# Reshaping a minibinder against a DUF86 protein

An arginine stood out on the helical surface of this target, a DUF86 domain-containing protein from Maricaulaceae. It offered a partner both a greasy stem and a charged tip. Facing it was a 65-residue minibinder.

Target sequence: MSRRSDHDWLADVLAEATLLASAIDTVSIAQFRDDPILQRAVQHKLQTIGEAAGKTSDETLAAIPDVPWPQVRGMRNRIVHGYFGIDPKTIWRTAVEEVPALAKAVRAYLDRNA

Starting binder: MDEKIKELLEKAKKAVSNPDKYSEEEIKAAKREFAEYAVEFFEKNGLVENLLALWPYSRKVLYGQ

The two are predicted to dock like this:
Amino acid sequence: MSRRSDHDWLADVLAEATLLASAIDTVSIAQFRDDPILQRAVQHKLQTIGEAAGKTSDETLAAIPDVPWPQVRGMRNRIVHGYFGIDPKTIWRTAVEEVPALAKAVRAYLDRNA
Amino acid sequence: MDEKIKELLEKAKKAVSNPDKYSEEEIKAAKREFAEYAVEFFEKNGLVENLLALWPYSRKVLYGQ
């Protein structure tokens, strides 16, 4: 049995976000749209990020106000419950534009609270 | 490795390596067929978390990147 702290959940967010950002750093929307493997892999990483954020307490998330945590948590629900899946352009934009900022903010928080 | 994944990967590699024999549409279709089957296989077998590790290999083999 393992017990997970808010720090552990945010460390997971950072690790997953970092891997995702690195994997798609040089990928164009055209390449992403034509790549079912990458689309599903990125979608799953976004789901995992949303799940970890969902398990982190509201108090801890409030200490990182630059991240739109309701939107981040919502990623898991949209992916898990999506009947037709999420539009590839939306997934790509989230991964390229929003995930790096999320990783930077979480990294700064974890560094301040080590 | 799943035998169907191997079969589809080899078909895609053959199409990519022989642009004189296959149209652009045929090459794209072969790549997509492999990718879609691989995703379905990983999904059904609880391996989706591993797709990101597979992707650089797939990209290198099929796109030369």
């Amino acid at each position: 049995m393992s017990r997970r702290s808010d720090h552990d959940w945010l460390a997971d967010v950072l690790a997953e976000a970092t891997l995702l950002a690195s994997a798609i750093d040089t990928v164009s929307i055209a390449q992403f749209r034509d790549d079912p493997i990458l689309q599903r892999a990125v979608q799953h990483k976004l789901q995992t990020i949303g799940e970890a954020a969902g398990k982190t307490s509201d108090e801890t998330l409030a200490a990182i106000p630059d991240v739109p945590w309701p939107q981040v948590r919502g990623m898991r629900n949209r992916i898990v419950h999506g009947y037709f899946g999420i539009d590839p352009k939306t997934i790509w934009r989230t991964a390229v534009e929003e995930v790096p900022a999320l990783a930077k903010a979480v990294r700064a928080y974890l560094d301040r609270n080590a | 490795m799943d035998e169907k994944i191997k079969e589809l990967l080899e078909k895609a590699k053959k199409a990519v390596s022989n642009p004189d024999k296959y149209s652009e549409e045929e090459i794209k279709a072969a790549k997509r067929e492999f990718a879609e089957y691989a995703v379905e296989f990983f999904e059904k077998n609880g391996l989706v978390e591993n797709l990101l590790a597979l992707w650089p290999y797939s990209r290198k083999v099929l796109y030369g990147q």

The binder's second helix lay over that arginine, Arg40, and the target's nearby Pro36 and Ile37. Its third helix reached across to target residues including Ala23, Val27 and His44. A script made each new design by altering the best one so far, the incumbent. All structures, and all verdicts on binding, were computed rather than measured.

## Glu43 to Val

Against the target, the Glu43 to Val variant was predicted to perform far worse than the incumbent. Glu43, on the binder's second helix, had formed a salt bridge with target Arg40. Short, uncharged valine cannot do that, which may be why no reliable binding position emerged.

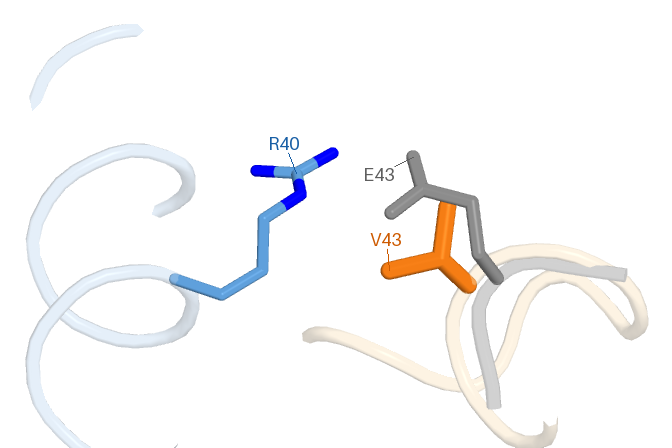
Glu43 to Val beside target Arg40, overlaid on the earlier pose, with the old side chain gray, the new one orange and the target blue. Throughout, dashed lines are the polar contacts of just the one model drawn; the description keeps to bonds found in a majority of the models.

## Val48 to Asn

With Val48 changed to Asn, predicted affinity was far lower than the incumbent's. This third-helix valine had rested against target Arg40 and His44, which asparagine only grazed. Binder Phe34 picked up target Ile37, but that apparently could not offset putting a polar amide in a nonpolar contact.

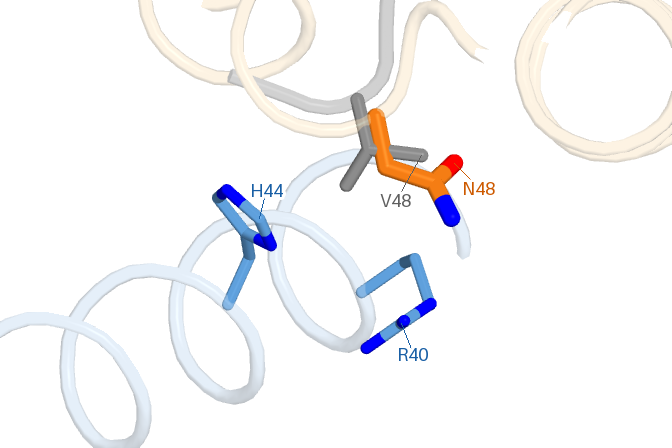
Val48 to Asn with target Arg40 and His44.

## Leu51 to Asp

The model said Leu51 to Asp greatly weakened the interface. Leucine had reached from the third helix to target Arg40 and Ala41, and the variant had no convincing placement. An acid near arginine sounds attractive, but this spot probably called for hydrophobic bulk.

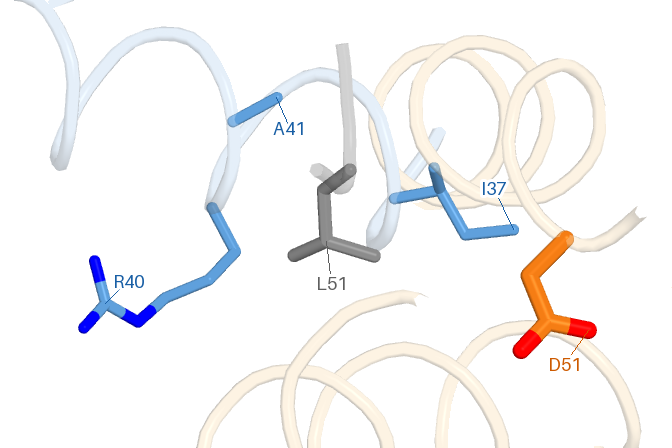
Leu51 to Asp on the earlier pose, with target Ile37, Arg40 and Ala41.

## Arg32 to Gln and Leu51 to Val

The design combining Arg32 to Gln with Leu51 to Val was predicted to fare far worse than the incumbent. Binder Arg32 had leaned on target Pro36, and Leu51 on target Arg40 and Ala41. Both side chains became shorter and the docking became uncertain, so either could have been responsible.

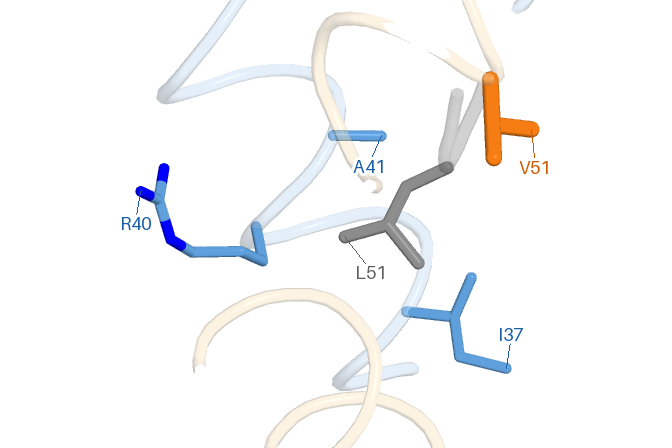
Leu51 to Val on the earlier pose, with target Ile37, Arg40 and Ala41.

## Val39 to Tyr

For Val39 to Tyr, computed affinity fell far below the incumbent's. This second-helix valine had nestled among target Pro36, Ile37 and Arg40. No dependable complex emerged with tyrosine, whose ring was probably too large for the space.

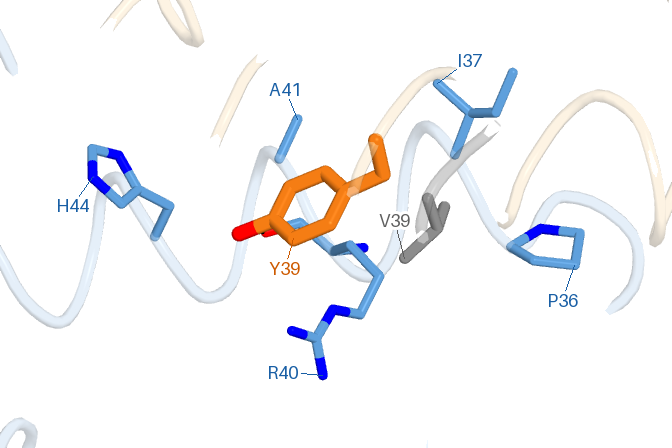
Val39 to Tyr with target Pro36, Ile37, Arg40, Ala41 and His44.

## Ala35 to Val

According to the model, Ala35 to Val sharply weakened the interface. The binder's alanine had sat against target Pro36 and Ile37, and the variant could not be placed with confidence. Valine branches right beside the backbone, perhaps an awkward shape where the second helix ran so close to the target.

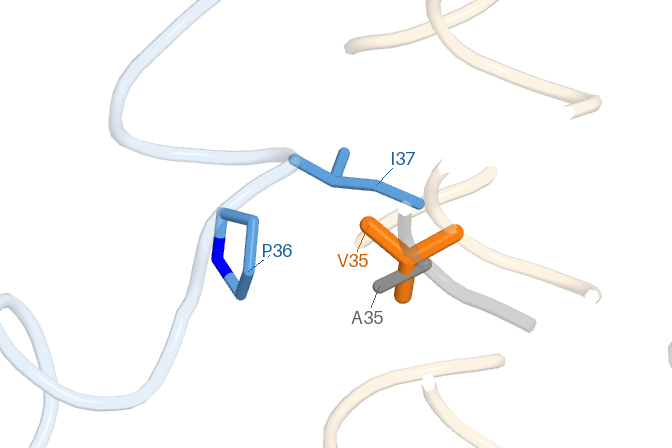
Ala35 to Val with target Pro36 and Ile37.

## Ser58 to Met

The Ser58 to Met variant was predicted to outperform the incumbent, and replaced it. Serine, on the third helix, had only brushed target Ile37. Long, flexible methionine settled against it, plausibly giving that hydrophobic residue better cover.

Binder Phe34 also met Ile37. Meanwhile binder Trp55 let go of target Ile37 and Asp35, instead touching target Gln31 and hydrogen bonding to the backbone of Ala23.

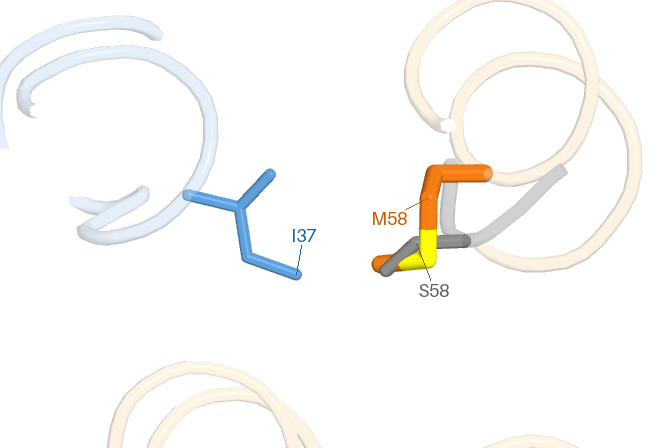
Ser58 to Met with target Ile37.

## Arg59 to Ile

Arg59 to Ile gave far lower predicted affinity than the new incumbent. The third-helix arginine had hydrogen bonded to Thr26 in a target loop. Isoleucine has neither the reach nor the polar tip for that, a likely reason the binder's position became unclear.

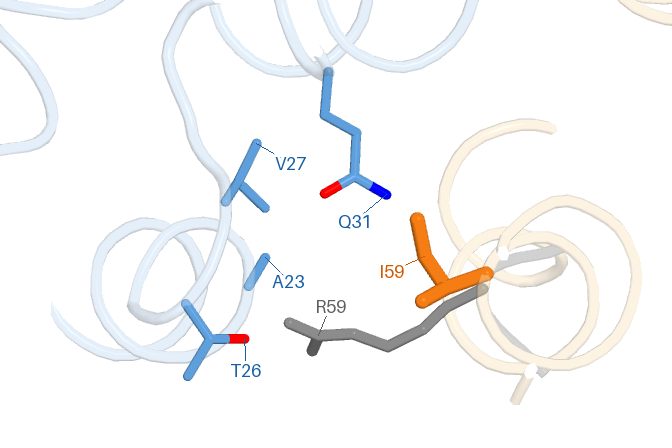
Arg59 to Ile on the earlier pose, with target Ala23, Thr26, Val27 and Gln31.

## Glu43 to Trp and Val48 to Ile

The model judged that Glu43 to Trp with Val48 to Ile severely weakened the interface. Both original residues had touched target Arg40, with Val48 also meeting His44. The pair removed a salt bridge partner and added bulk, leaving no credible binding position, though their effects could not be separated.

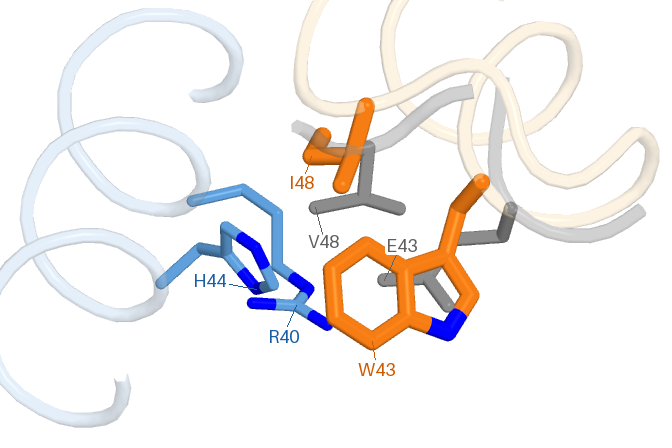
Glu43 to Trp and Val48 to Ile on the earlier pose, with target Arg40 and His44.

## Glu43 to Gln

Against the target, Glu43 to Gln was expected to perform far worse than the incumbent. The salt bridge to target Arg40 became a hydrogen bond. Binder Ala38 also lost target Ile37, and binder Trp55 returned to target Asp35 and Ile37. Glutamine is nearly glutamate's shape but neutral, so the charge itself seemed to matter.

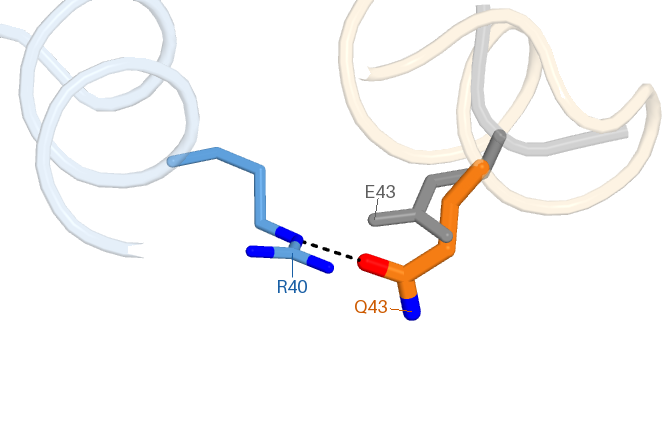
Glu43 to Gln with target Arg40.

## Phe34 to Ala

Predicted affinity for Phe34 to Ala was lower than the incumbent's. The second-helix ring had touched target Ile37, whereas alanine made no lasting contact. Binder Arg59 lost its bond to target Thr26, and Trp55 traded target Ala23 and Gln31 for Asp35 and Ile37. The ring may therefore have helped seat the wider interface.

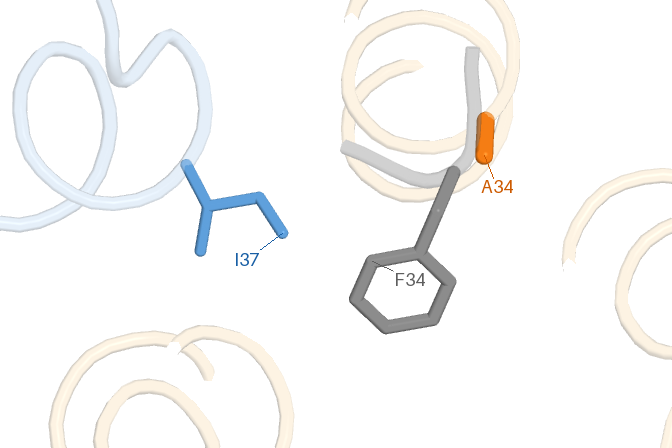
Phe34 to Ala with target Ile37.

## Arg59 to Pro and Tyr63 to Asp

In the model, Arg59 to Pro with Tyr63 to Asp weakened the interface drastically. These third-helix residues had hydrogen bonded to target Thr26 and Asp35, respectively, and no trustworthy arrangement remained. Proline may have disturbed the helix, and the new aspartate may have repelled Asp35.

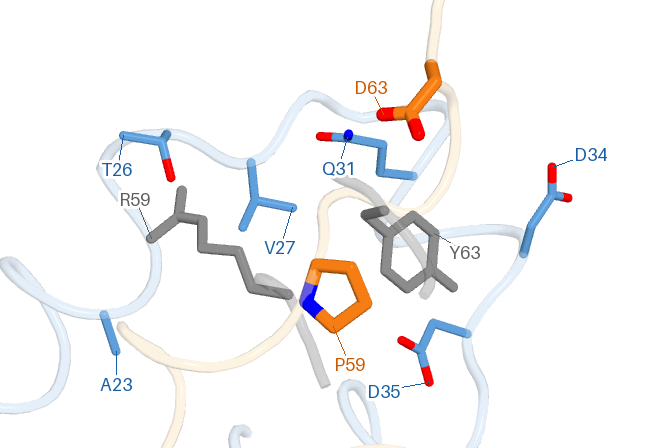
Arg59 to Pro and Tyr63 to Asp with target residues including Thr26, Gln31 and Asp35.

## Glu43 to Ala

The Glu43 to Ala design was predicted to do far worse than the incumbent. Its placement was unresolved, and alanine had no means of pairing with target Arg40. Since alanine is small and suits helices, the missing salt bridge was a likelier cause than crowding.

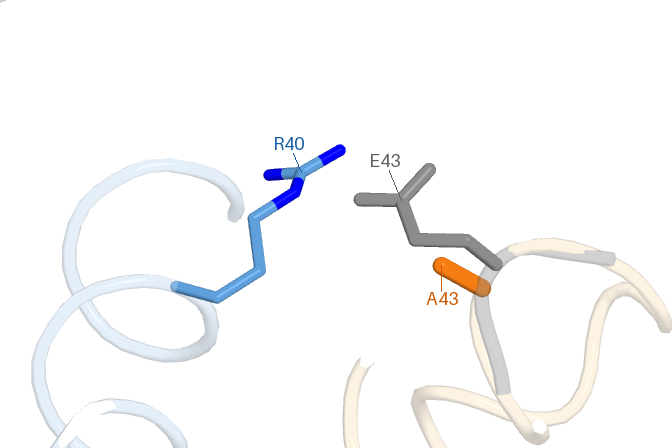
Glu43 to Ala on the earlier pose, with target Arg40.

## Glu43 to Gln and Gln65 to Lys

Together, Glu43 to Gln and Gln65 to Lys left computed affinity far below the incumbent's. Glu43 had paired with target Arg40, while Gln65, at the binder's tail, had hydrogen bonded to target Gln31. No clear binding mode emerged. The first change had already been costly alone, and lysine did not rescue it.

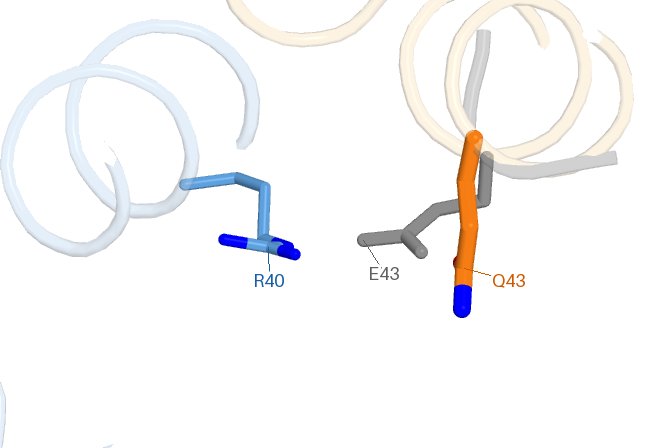
Glu43 to Gln on the earlier pose, with target Arg40.

## Ala35 to Gln

The model said Ala35 to Gln strengthened the interface, and the change joined Met58 in the incumbent. Glutamine kept alanine's contacts with target Pro36 and Ile37 and added a hydrogen bond to target Asp35. Binder Arg59 also gained a bond to the backbone of target Thr26.

Valine had done poorly here, albeit before Met58 arrived, so shape probably mattered more than size. Glutamine is slim near the backbone and carries its polar group farther out.

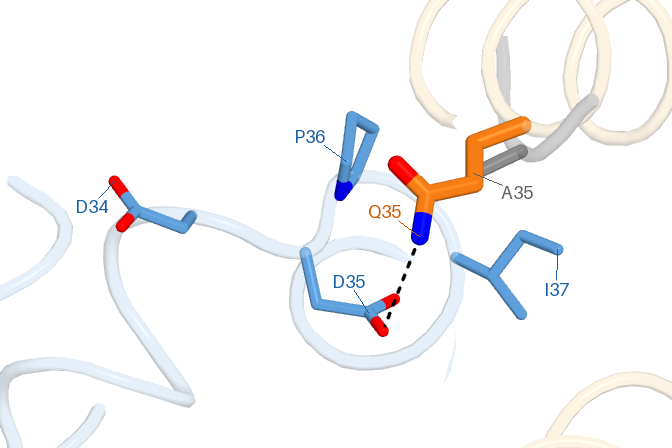
Ala35 to Gln with target Asp34, Asp35, Pro36 and Ile37.

## Lys31 to Ile

Against the target, Lys31 to Ile was predicted to perform far worse than the incumbent. This second-helix lysine had made no consistent contact with the target, yet the variant could not be docked reliably. The contacts did not explain the result.

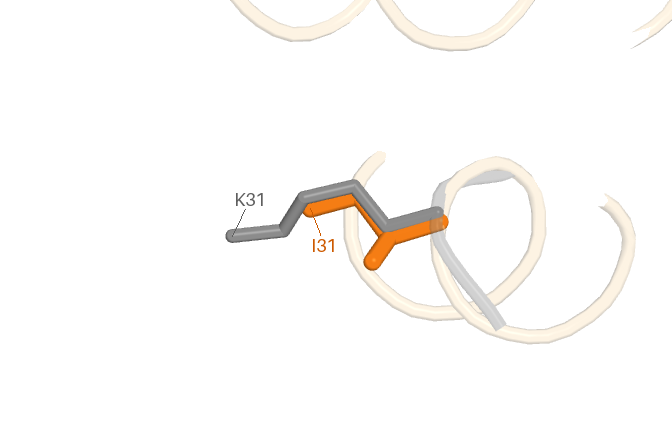
Lys31 to Ile on the earlier pose, with no target residue close enough to draw.

## Glu36 to Asp and Ala38 to Val

With Glu36 to Asp and Ala38 to Val, predicted affinity rose above the incumbent's, and both second-helix changes were kept. Asp36 just skimmed target Pro36, where glutamate had made no steady contact in the incumbent. Val38 touched target Ile37 as alanine had, while binder Phe34 lost that contact. Valine's extra carbons may have filled the space better, but neither change was tested alone.

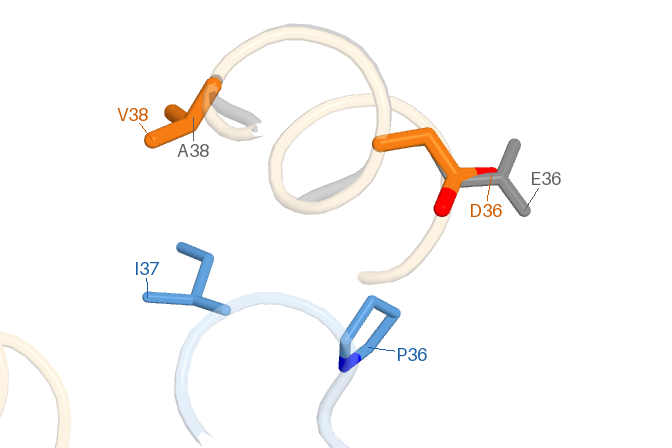
Glu36 to Asp and Ala38 to Val with target Pro36 and Ile37.

## Lys14 to Glu and Leu54 to Phe

The model indicated that Lys14 to Glu with Leu54 to Phe weakened the interface. Neither position, on the first and third helices respectively, held a steady target contact before or after. However, binder Trp55 moved from target Ala23 and Gln31 to Asp35 and Ile37, and binder Tyr63 lost its bond to Asp35, suggesting an indirect effect.

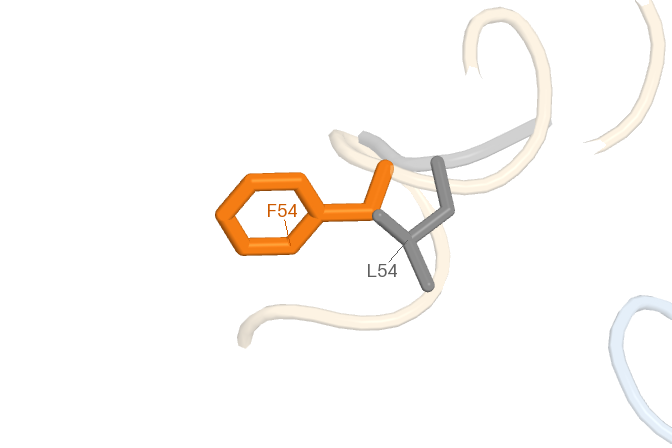
Leu54 to Phe, with no target residue close enough to draw.

## Glu43 to Val and Pro56 to Lys

The design pairing Glu43 to Val with Pro56 to Lys was predicted to fall far short of the incumbent. Neither proline nor lysine was seen holding the target from this third-helix position, and the variant's placement was uncertain. Losing the salt bridge to target Arg40 was probably damaging enough, as with valine alone.

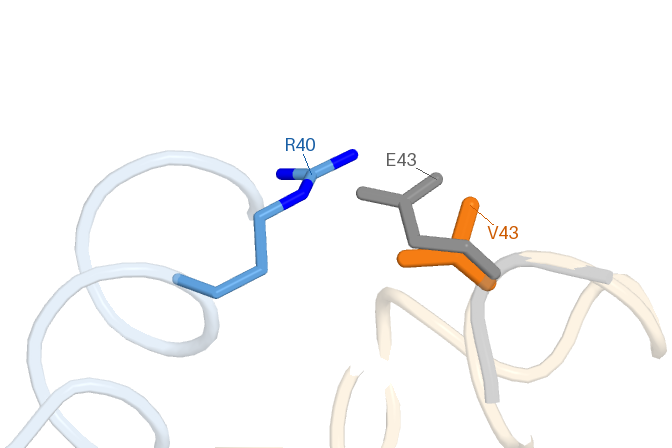
Glu43 to Val on the earlier pose, with target Arg40.

## The final design

The best design carried Ala35 to Gln, Glu36 to Asp, Ala38 to Val and Ser58 to Met. It was predicted to bind far better than the start, with a confidently modelled interface.

Final binder: MDEKIKELLEKAKKAVSNPDKYSEEEIKAAKREFQDYVVEFFEKNGLVENLLALWPYMRKVLYGQ

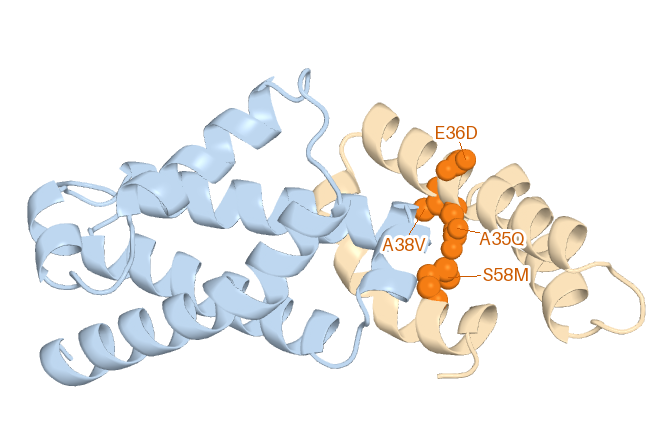
The final complex, with the target pale blue, the binder pale orange and the changed side chains as orange spheres.

## What this target wants

Around target Arg40, the predictions favored glutamate at binder position 43, supported by nonpolar Val39, Val48 and Leu51. Around target Ile37, they favored methionine at 58 and glutamine at 35, which also reached target Asp35. Valine at 38 was favored in combination with aspartate at 36.

Binder Arg32, Leu52 and Trp55 supplied further packing, while Arg59, Tyr63 and Gln65 offered polar tips to target Thr26, Asp35 and Gln31, respectively. Of these, only Arg59 was changed alone.

The predictions argued against neutralizing binder position 43, putting polar groups at 48 or 51, and placing a large ring at 39 or an early branch at 35. They also disfavored trimming Phe34 to alanine and replacing Arg59 or Lys31 with isoleucine, even though Lys31 had no steady hold on the target.